# Nanobody variants against the putative deoxyribonuclease YabD

Target, putative deoxyribonuclease YabD from Myxococcia: MLIDSHAHLDLDDYRGDLDAVIARSREAGLARVVCVGLWRGPGDFGNALALADRDPGFFAATIGIHPHEAARVPEEDWGRHEALARDPRVAAVGETGLDFHYDHSPRDVQEAAFRRSLRTARAAGKPVVIHVREADAACLRVLREEGVPEAGGVIHCFTGDAPAARAYLDLGLYVSVAGIVTFKTAEPIREAVRIVPRDRLLVETDSPFLAPIPFRGKRNEPAHVVETARRVAELWGAPLEEVAARTAENTRRLFRLA

Starting nanobody, numbered sequentially along the chain: QVQLVESGGGMVQPGGSLRLSCAASGFSVTRGYMSWVRRAPGKGPEWVSTIDGWNGRTYYADSVKGRFTISRDNAKNTLYLQMNSLKPEDTALYYCARSYDYGFDPEYFHHWGQGTQVTVSS

A model of the two together, with the target as the first chain:
Amino acid sequence: MLIDSHAHLDLDDYRGDLDAVIARSREAGLARVVCVGLWRGPGDFGNALALADRDPGFFAATIGIHPHEAARVPEEDWGRHEALARDPRVAAVGETGLDFHYDHSPRDVQEAAFRRSLRTARAAGKPVVIHVREADAACLRVLREEGVPEAGGVIHCFTGDAPAARAYLDLGLYVSVAGIVTFKTAEPIREAVRIVPRDRLLVETDSPFLAPIPFRGKRNEPAHVVETARRVAELWGAPLEEVAARTAENTRRLFRLA
Amino acid sequence: QVQLVESGGGMVQPGGSLRLSCAASGFSVTRGYMSWVRRAPGKGPEWVSTIDGWNGRTYYADSVKGRFTISRDNAKNTLYLQMNSLKPEDTALYYCARSYDYGFDPEYFHHWGQGTQVTVSS
Repeated sequence: MLIDSHAHLDLDDYRGDLDAVIARSREAGLARVVCVGLWRGPGDFGNALALADRDPGFFAATIGIHPHEAARVPEEDWGRHEALARDPRVAAVGETGLDFHYDHSPRDVQEAAFRRSLRTARAAGKPVVIHVREADAACLRVLREEGVPEAGGVIHCFTGDAPAARAYLDLGLYVSVAGIVTFKTAEPIREAVRIVPRDRLLVETDSPFLAPIPFRGKRNEPAHVVETARRVAELWGAPLEEVAARTAENTRRLFRLA
Repeated sequence: QVQLVESGGGMVQPGGSLRLSCAASGFSVTRGYMSWVRRAPGKGPEWVSTIDGWNGRTYYADSVKGRFTISRDNAKNTLYLQMNSLKPEDTALYYCARSYDYGFDPEYFHHWGQGTQVTVSS
């Protein structure tokens, strides 16, 4: 019934037990997992498409260039990214965006890469999966200037406050919530979740990162999205089954999944 | 199973240096966050330094910046802490620990070693 809208199951973190991770995800009631593939070096966009090919009823794939890598991507790999974005197996362009918390690439290079990914998504008719960390003002400026692709987009792993969430919603974006919503210090994120319309919220794990309480500190996995959804249910004042149905429907709509 | 074994502790005079090692088994040091945490006499755990296993980026507590260097040898699956310009206040039991928590809060560290004692006194 639940969909994990953002996980990195193609990382080496899962090489030894991926089948067990998938089995636990199905036992927990997950219908699907969106696997986010990222550029990792010349000619290498990760293995998200391989997962989608292996189990297309369960996995969907995205392909993107993360802001951390923006300065390292050779021009020919931008061309490969454009070709991959047009591939019918690719549900979205992403993860792309801005990260001013870690700031691994110069900010102007991150902005140029983000604009380029937005244009790629628009040209391919695909939605965009957006990473924002301590960069909401710049992200909103770029989105207003470039426009959000007609196919839509999502702010994944939202870490902002209610005003930031409102601004993204006004642009027509979905907001996705990860396990951080369960953390003691995440009251601003919880306040934002309360104001996000129920038809605009997604849930995710961002596996292997950000395991929700009570799993905080451990390697995350898609099955743990249940704990994030339980916290959303408390914030909505609604049963878990409603959160599951609504967020899964929102995810299917955004990524055009069966 | 997962094991973390620290070594390299000892007694040293103020201004001296020590290099701590943490041999890891049962997982790769290239996954998750590997940290050094210390516990001084009568005090709770204090985060010292972390290396991000995936990308190698390093982080330090303000009290040790410029004096301590965290590093790793991926082939040996070993974490290191080079401690220079040691002060009496660095006296503590030093642990290596592992977590997927990016906040570096010892409450959420999942795997721990037994610790190695560092004593800085004249």

All structures and effects described here were predicted by computation, and none was tested in an experiment.

## CDR1 and CDR2

R31E+R57K was predicted to bind far more weakly than the start, which remained the incumbent, the best design so far. Binder R31 had formed a salt bridge with target D12 and rested against D13, while binder R57 had touched target H104. The variant could not be placed reliably. A glutamate facing aspartates may have been repelled, but neither substitution was isolated.

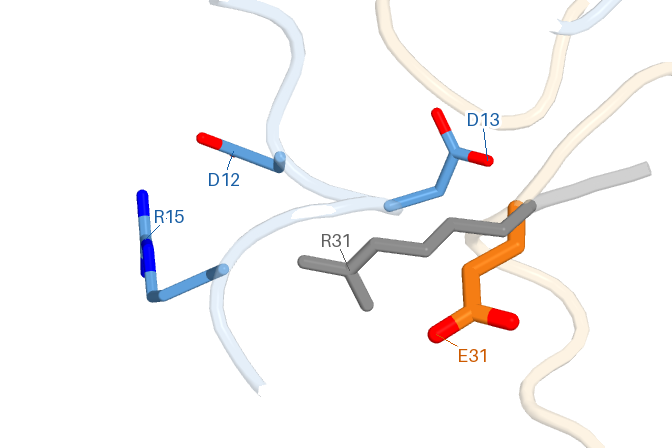
R31E near target D12, D13 and R15, with the old side chain gray, the new one orange and target residues blue. Dashes in these pictures mark polar contacts in a single prediction; some don't hold up in repeat predictions, and the text doesn't count them.

R57T was computed to be unfavorable and was dropped. The arginine had lain against target H104, and with threonine the binding geometry became uncertain. A short, branched side chain probably could not reach the histidine ring.

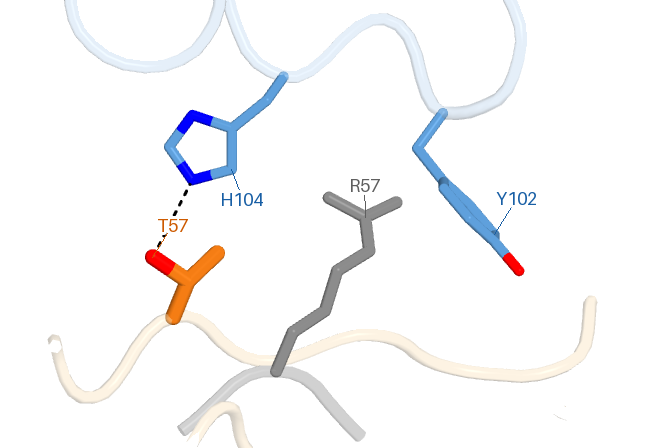
R57T beside target Y102 and H104.

## CDR3 and the loop around target R216

With D101S, the modelled interface deteriorated sharply, and the incumbent stood. Binder D101 had packed against target R216 and formed a salt bridge with it. Serine lacks the charge for that pairing, which likely explains why no convincing complex emerged.

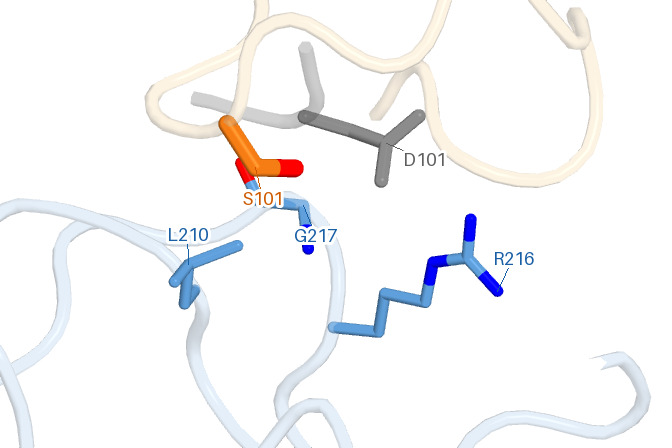
D101S laid onto the earlier design's pose, with target L210, R216 and G217.

Y108Q was predicted to destabilize the complex and was set aside. Binder Y108 had also leaned on target R216, whereas the variant had no dependable placement. An aromatic ring offers arginine a broad surface that glutamine presumably could not replace.

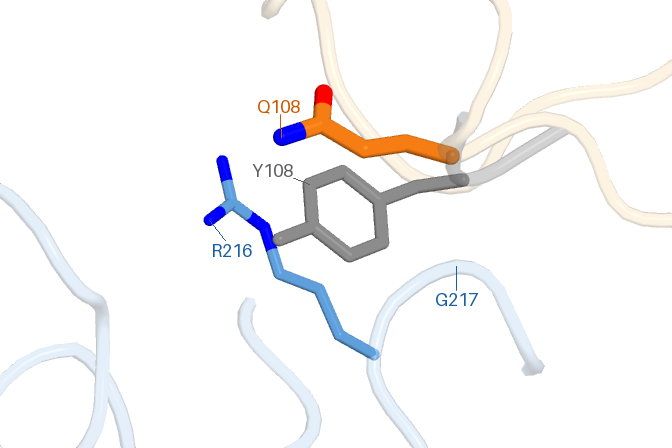
Y108Q laid onto the earlier design's pose, with target R216 and G217.

## Contacts with target H104, R216 and D13

R57Y improved the modelled interface and became the incumbent. Like the arginine before it, the tyrosine packed against target H104, so the contacts alone did not explain the gain. A rigid ring may have fitted the histidine better than a flexible, charged chain.

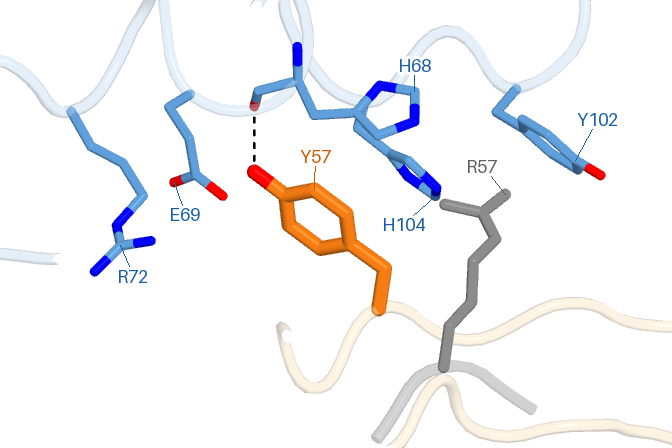
R57Y among target H68, E69, R72, Y102 and H104.

The predicted effect of D101G was strongly negative, so aspartate stayed. Glycine removed the side chain that had bridged to target R216, and the complex could no longer be modelled with confidence. Added backbone flexibility may have contributed, but lost charge was the feature shared with D101S.

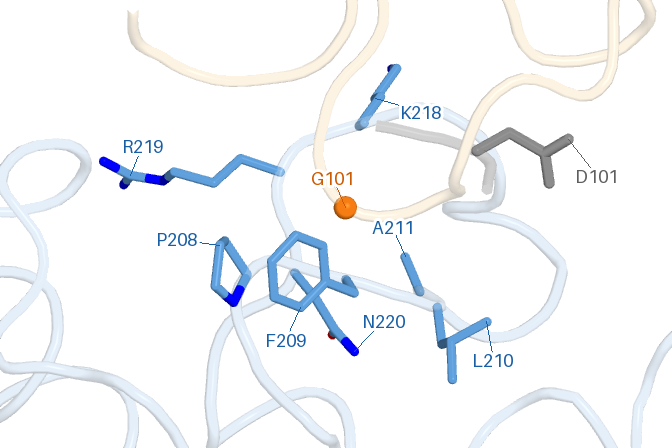
D101G laid onto the earlier design's pose, near target P208, F209, L210, K218 and R219.

R31S was predicted to bind more tightly and joined R57Y in the incumbent. Binder R31 had been touching target D12 and D13, with a hydrogen bond to the D12 backbone. Serine instead hydrogen-bonded to D13, suggesting that a small polar group could serve this acidic patch without a positive charge.

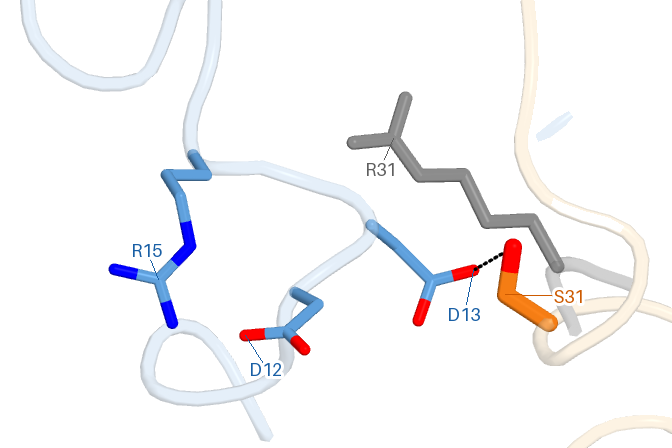
R31S near target D12, D13 and R15.

## The middle of CDR3

Binder Y102N was computed to be highly unfavorable and was not kept. The tyrosine had rested on target R133 and L210, while asparagine left the nanobody without a reliable orientation. It may have been too short to engage either residue.

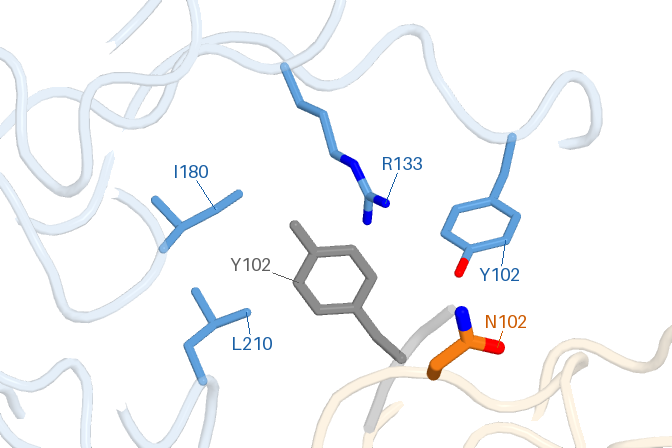
Binder Y102N with target Y102, R133, I180 and L210.

S99A+D101N was predicted to destabilize the complex severely, leaving the incumbent in place. Binder S99 had hydrogen-bonded to the backbone of target G217, next to the bridge between binder D101 and target R216. No trustworthy arrangement was found for the variant. Asparagine keeps roughly the shape of aspartate without its charge, so the result fitted a need for that charge, although the lost serine hydroxyl could also have mattered.

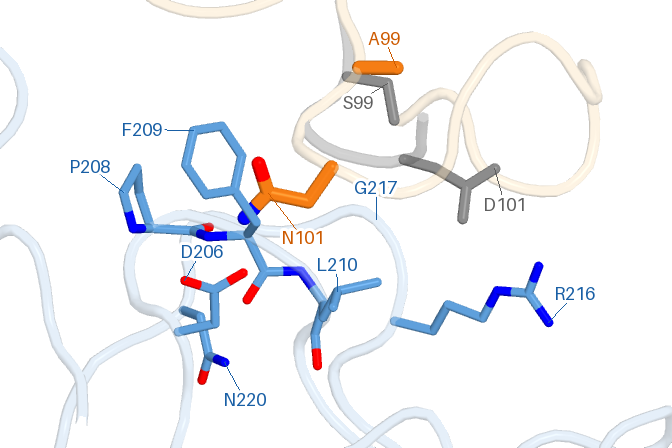
S99A+D101N laid onto the earlier design's pose, near target P208, F209, L210, R216 and G217.

## Around target Y102, E69 and R133

Y59E left the modelled interface about as good as before and was not adopted. Binder Y59 had packed against target Y102 and H104 and hydrogen-bonded to the latter, whereas glutamate only grazed target Y102. Meanwhile, the binder's own Y102 gained contact with target Y102 and lost it with L210. The contacts did not clearly explain this tolerance.

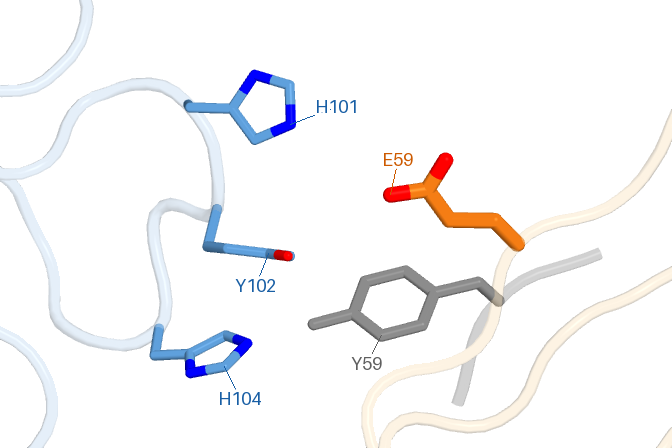
Y59E beside target H101, Y102 and H104.

For N55F+Y102R, the predicted effect was positive, and both substitutions entered the incumbent. Binder N55 had only brushed target H68 and E69; F55 packed against E69, and binder Y57 gained a hydrogen bond to that glutamate. Binder R102 preserved the packing on target R133 and L210 and added a backbone hydrogen bond to target Y102, despite bringing its positive charge near R133. The extra contacts may have outweighed that repulsion, but neither substitution could be credited alone.

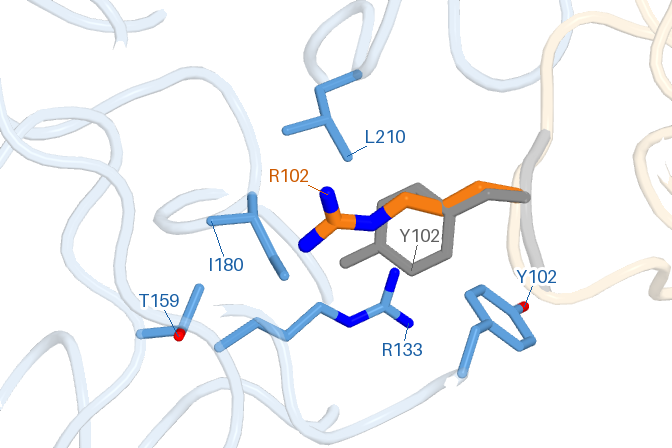
Binder Y102R with target Y102, R133, T159, I180 and L210.

R102E was computed to be roughly neutral, so arginine was retained. Glutamate replaced the like-charge encounter with a salt bridge to target R133 and hydrogen-bonded to target Y102, but gave up the packing on R133 and L210. Better charge pairing and poorer packing plausibly cancelled.

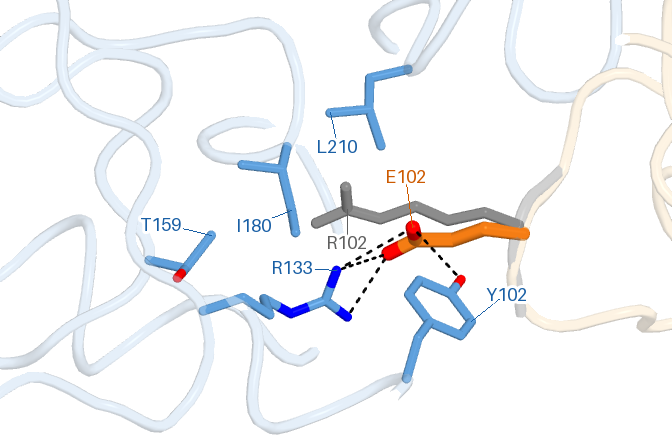
R102E with target Y102, R133, T159, I180 and L210.

## The tip of CDR2

W54M was predicted to stabilize the complex and was carried forward. Tryptophan had touched target D13 and F209 and hydrogen-bonded to D13, whereas methionine lay against target R40. Other binder residues took up the former partners: the G32 backbone bonded to D13, and Y33 packed against F209. Binder F55 also reached target W39. The slimmer, flexible side chain may have let neighboring loops settle closer.

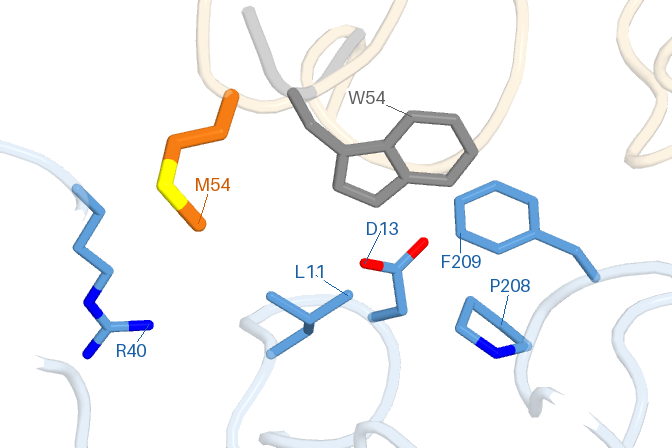
W54M among target L11, D13, R40, P208 and F209.

F55D was predicted to bind much more weakly and was rejected. Phenylalanine had nestled among target W39, R40, E69 and R72, while aspartate gave up that packing and put a negative charge near E69. Binder M54 lost target R40, and binder Y57 lost its packing and hydrogen bond with target H68, although binder R102 gained contact with target F209. Repulsion and the missing ring probably unsettled much of CDR2.

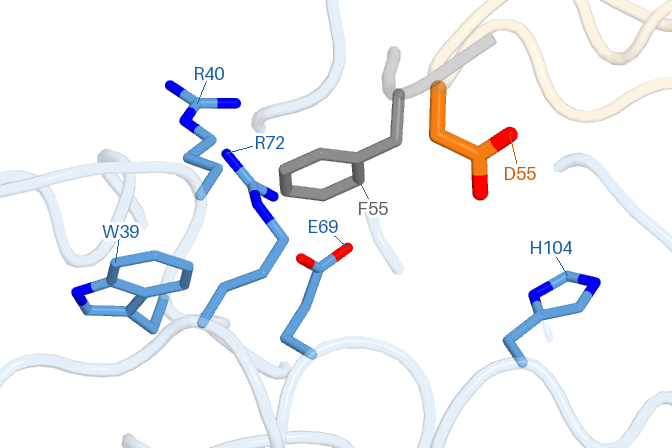
F55D among target W39, R40, E69, R72 and H104.

## The whole interface

The best design carried R31S+W54M+N55F+R57Y+Y102R. It was predicted to bind far more tightly than the start, and its interface was modelled with confidence.

Its sequence: QVQLVESGGGMVQPGGSLRLSCAASGFSVTSGYMSWVRRAPGKGPEWVSTIDGMFGYTYYADSVKGRFTISRDNAKNTLYLQMNSLKPEDTALYYCARSYDRGFDPEYFHHWGQGTQVTVSS

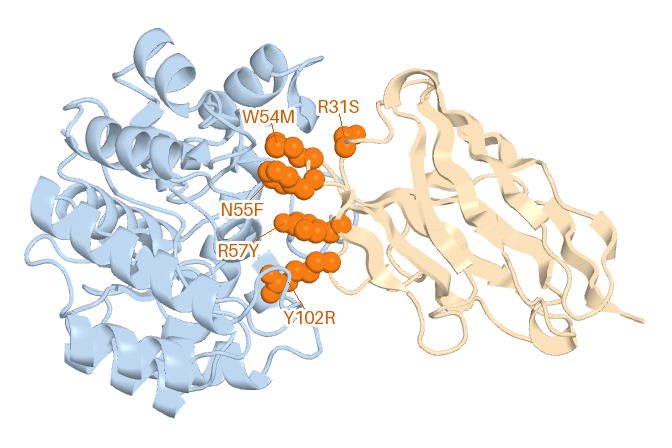
The final complex, with the target pale blue, the binder pale orange and side chains that differ from the start as orange spheres.

In CDR3, the predictions favored acidic D101 and aromatic Y108 against target R216. Binder S99, Y100 and H110 hydrogen-bonded to the backbone of target G217, and Y100 also packed broadly, though none of these was varied alone. Binder position 102 appeared to need enough length to engage target R133, and accepted tyrosine, arginine or glutamate.

In CDR1 and CDR2, they favored a small polar S31 near target D13, flexible M54 against target R40, aromatic F55 in the patch around target W39 and E69, and aromatic Y57 against target H68 and H104. Binder position 59 tolerated tyrosine or glutamate. The predictions argued against removing the charge at binder position 101, placing short side chains at 57 or 102, trading the ring at 108 for glutamine, and putting an acid at 55 or, less certainly, at 31.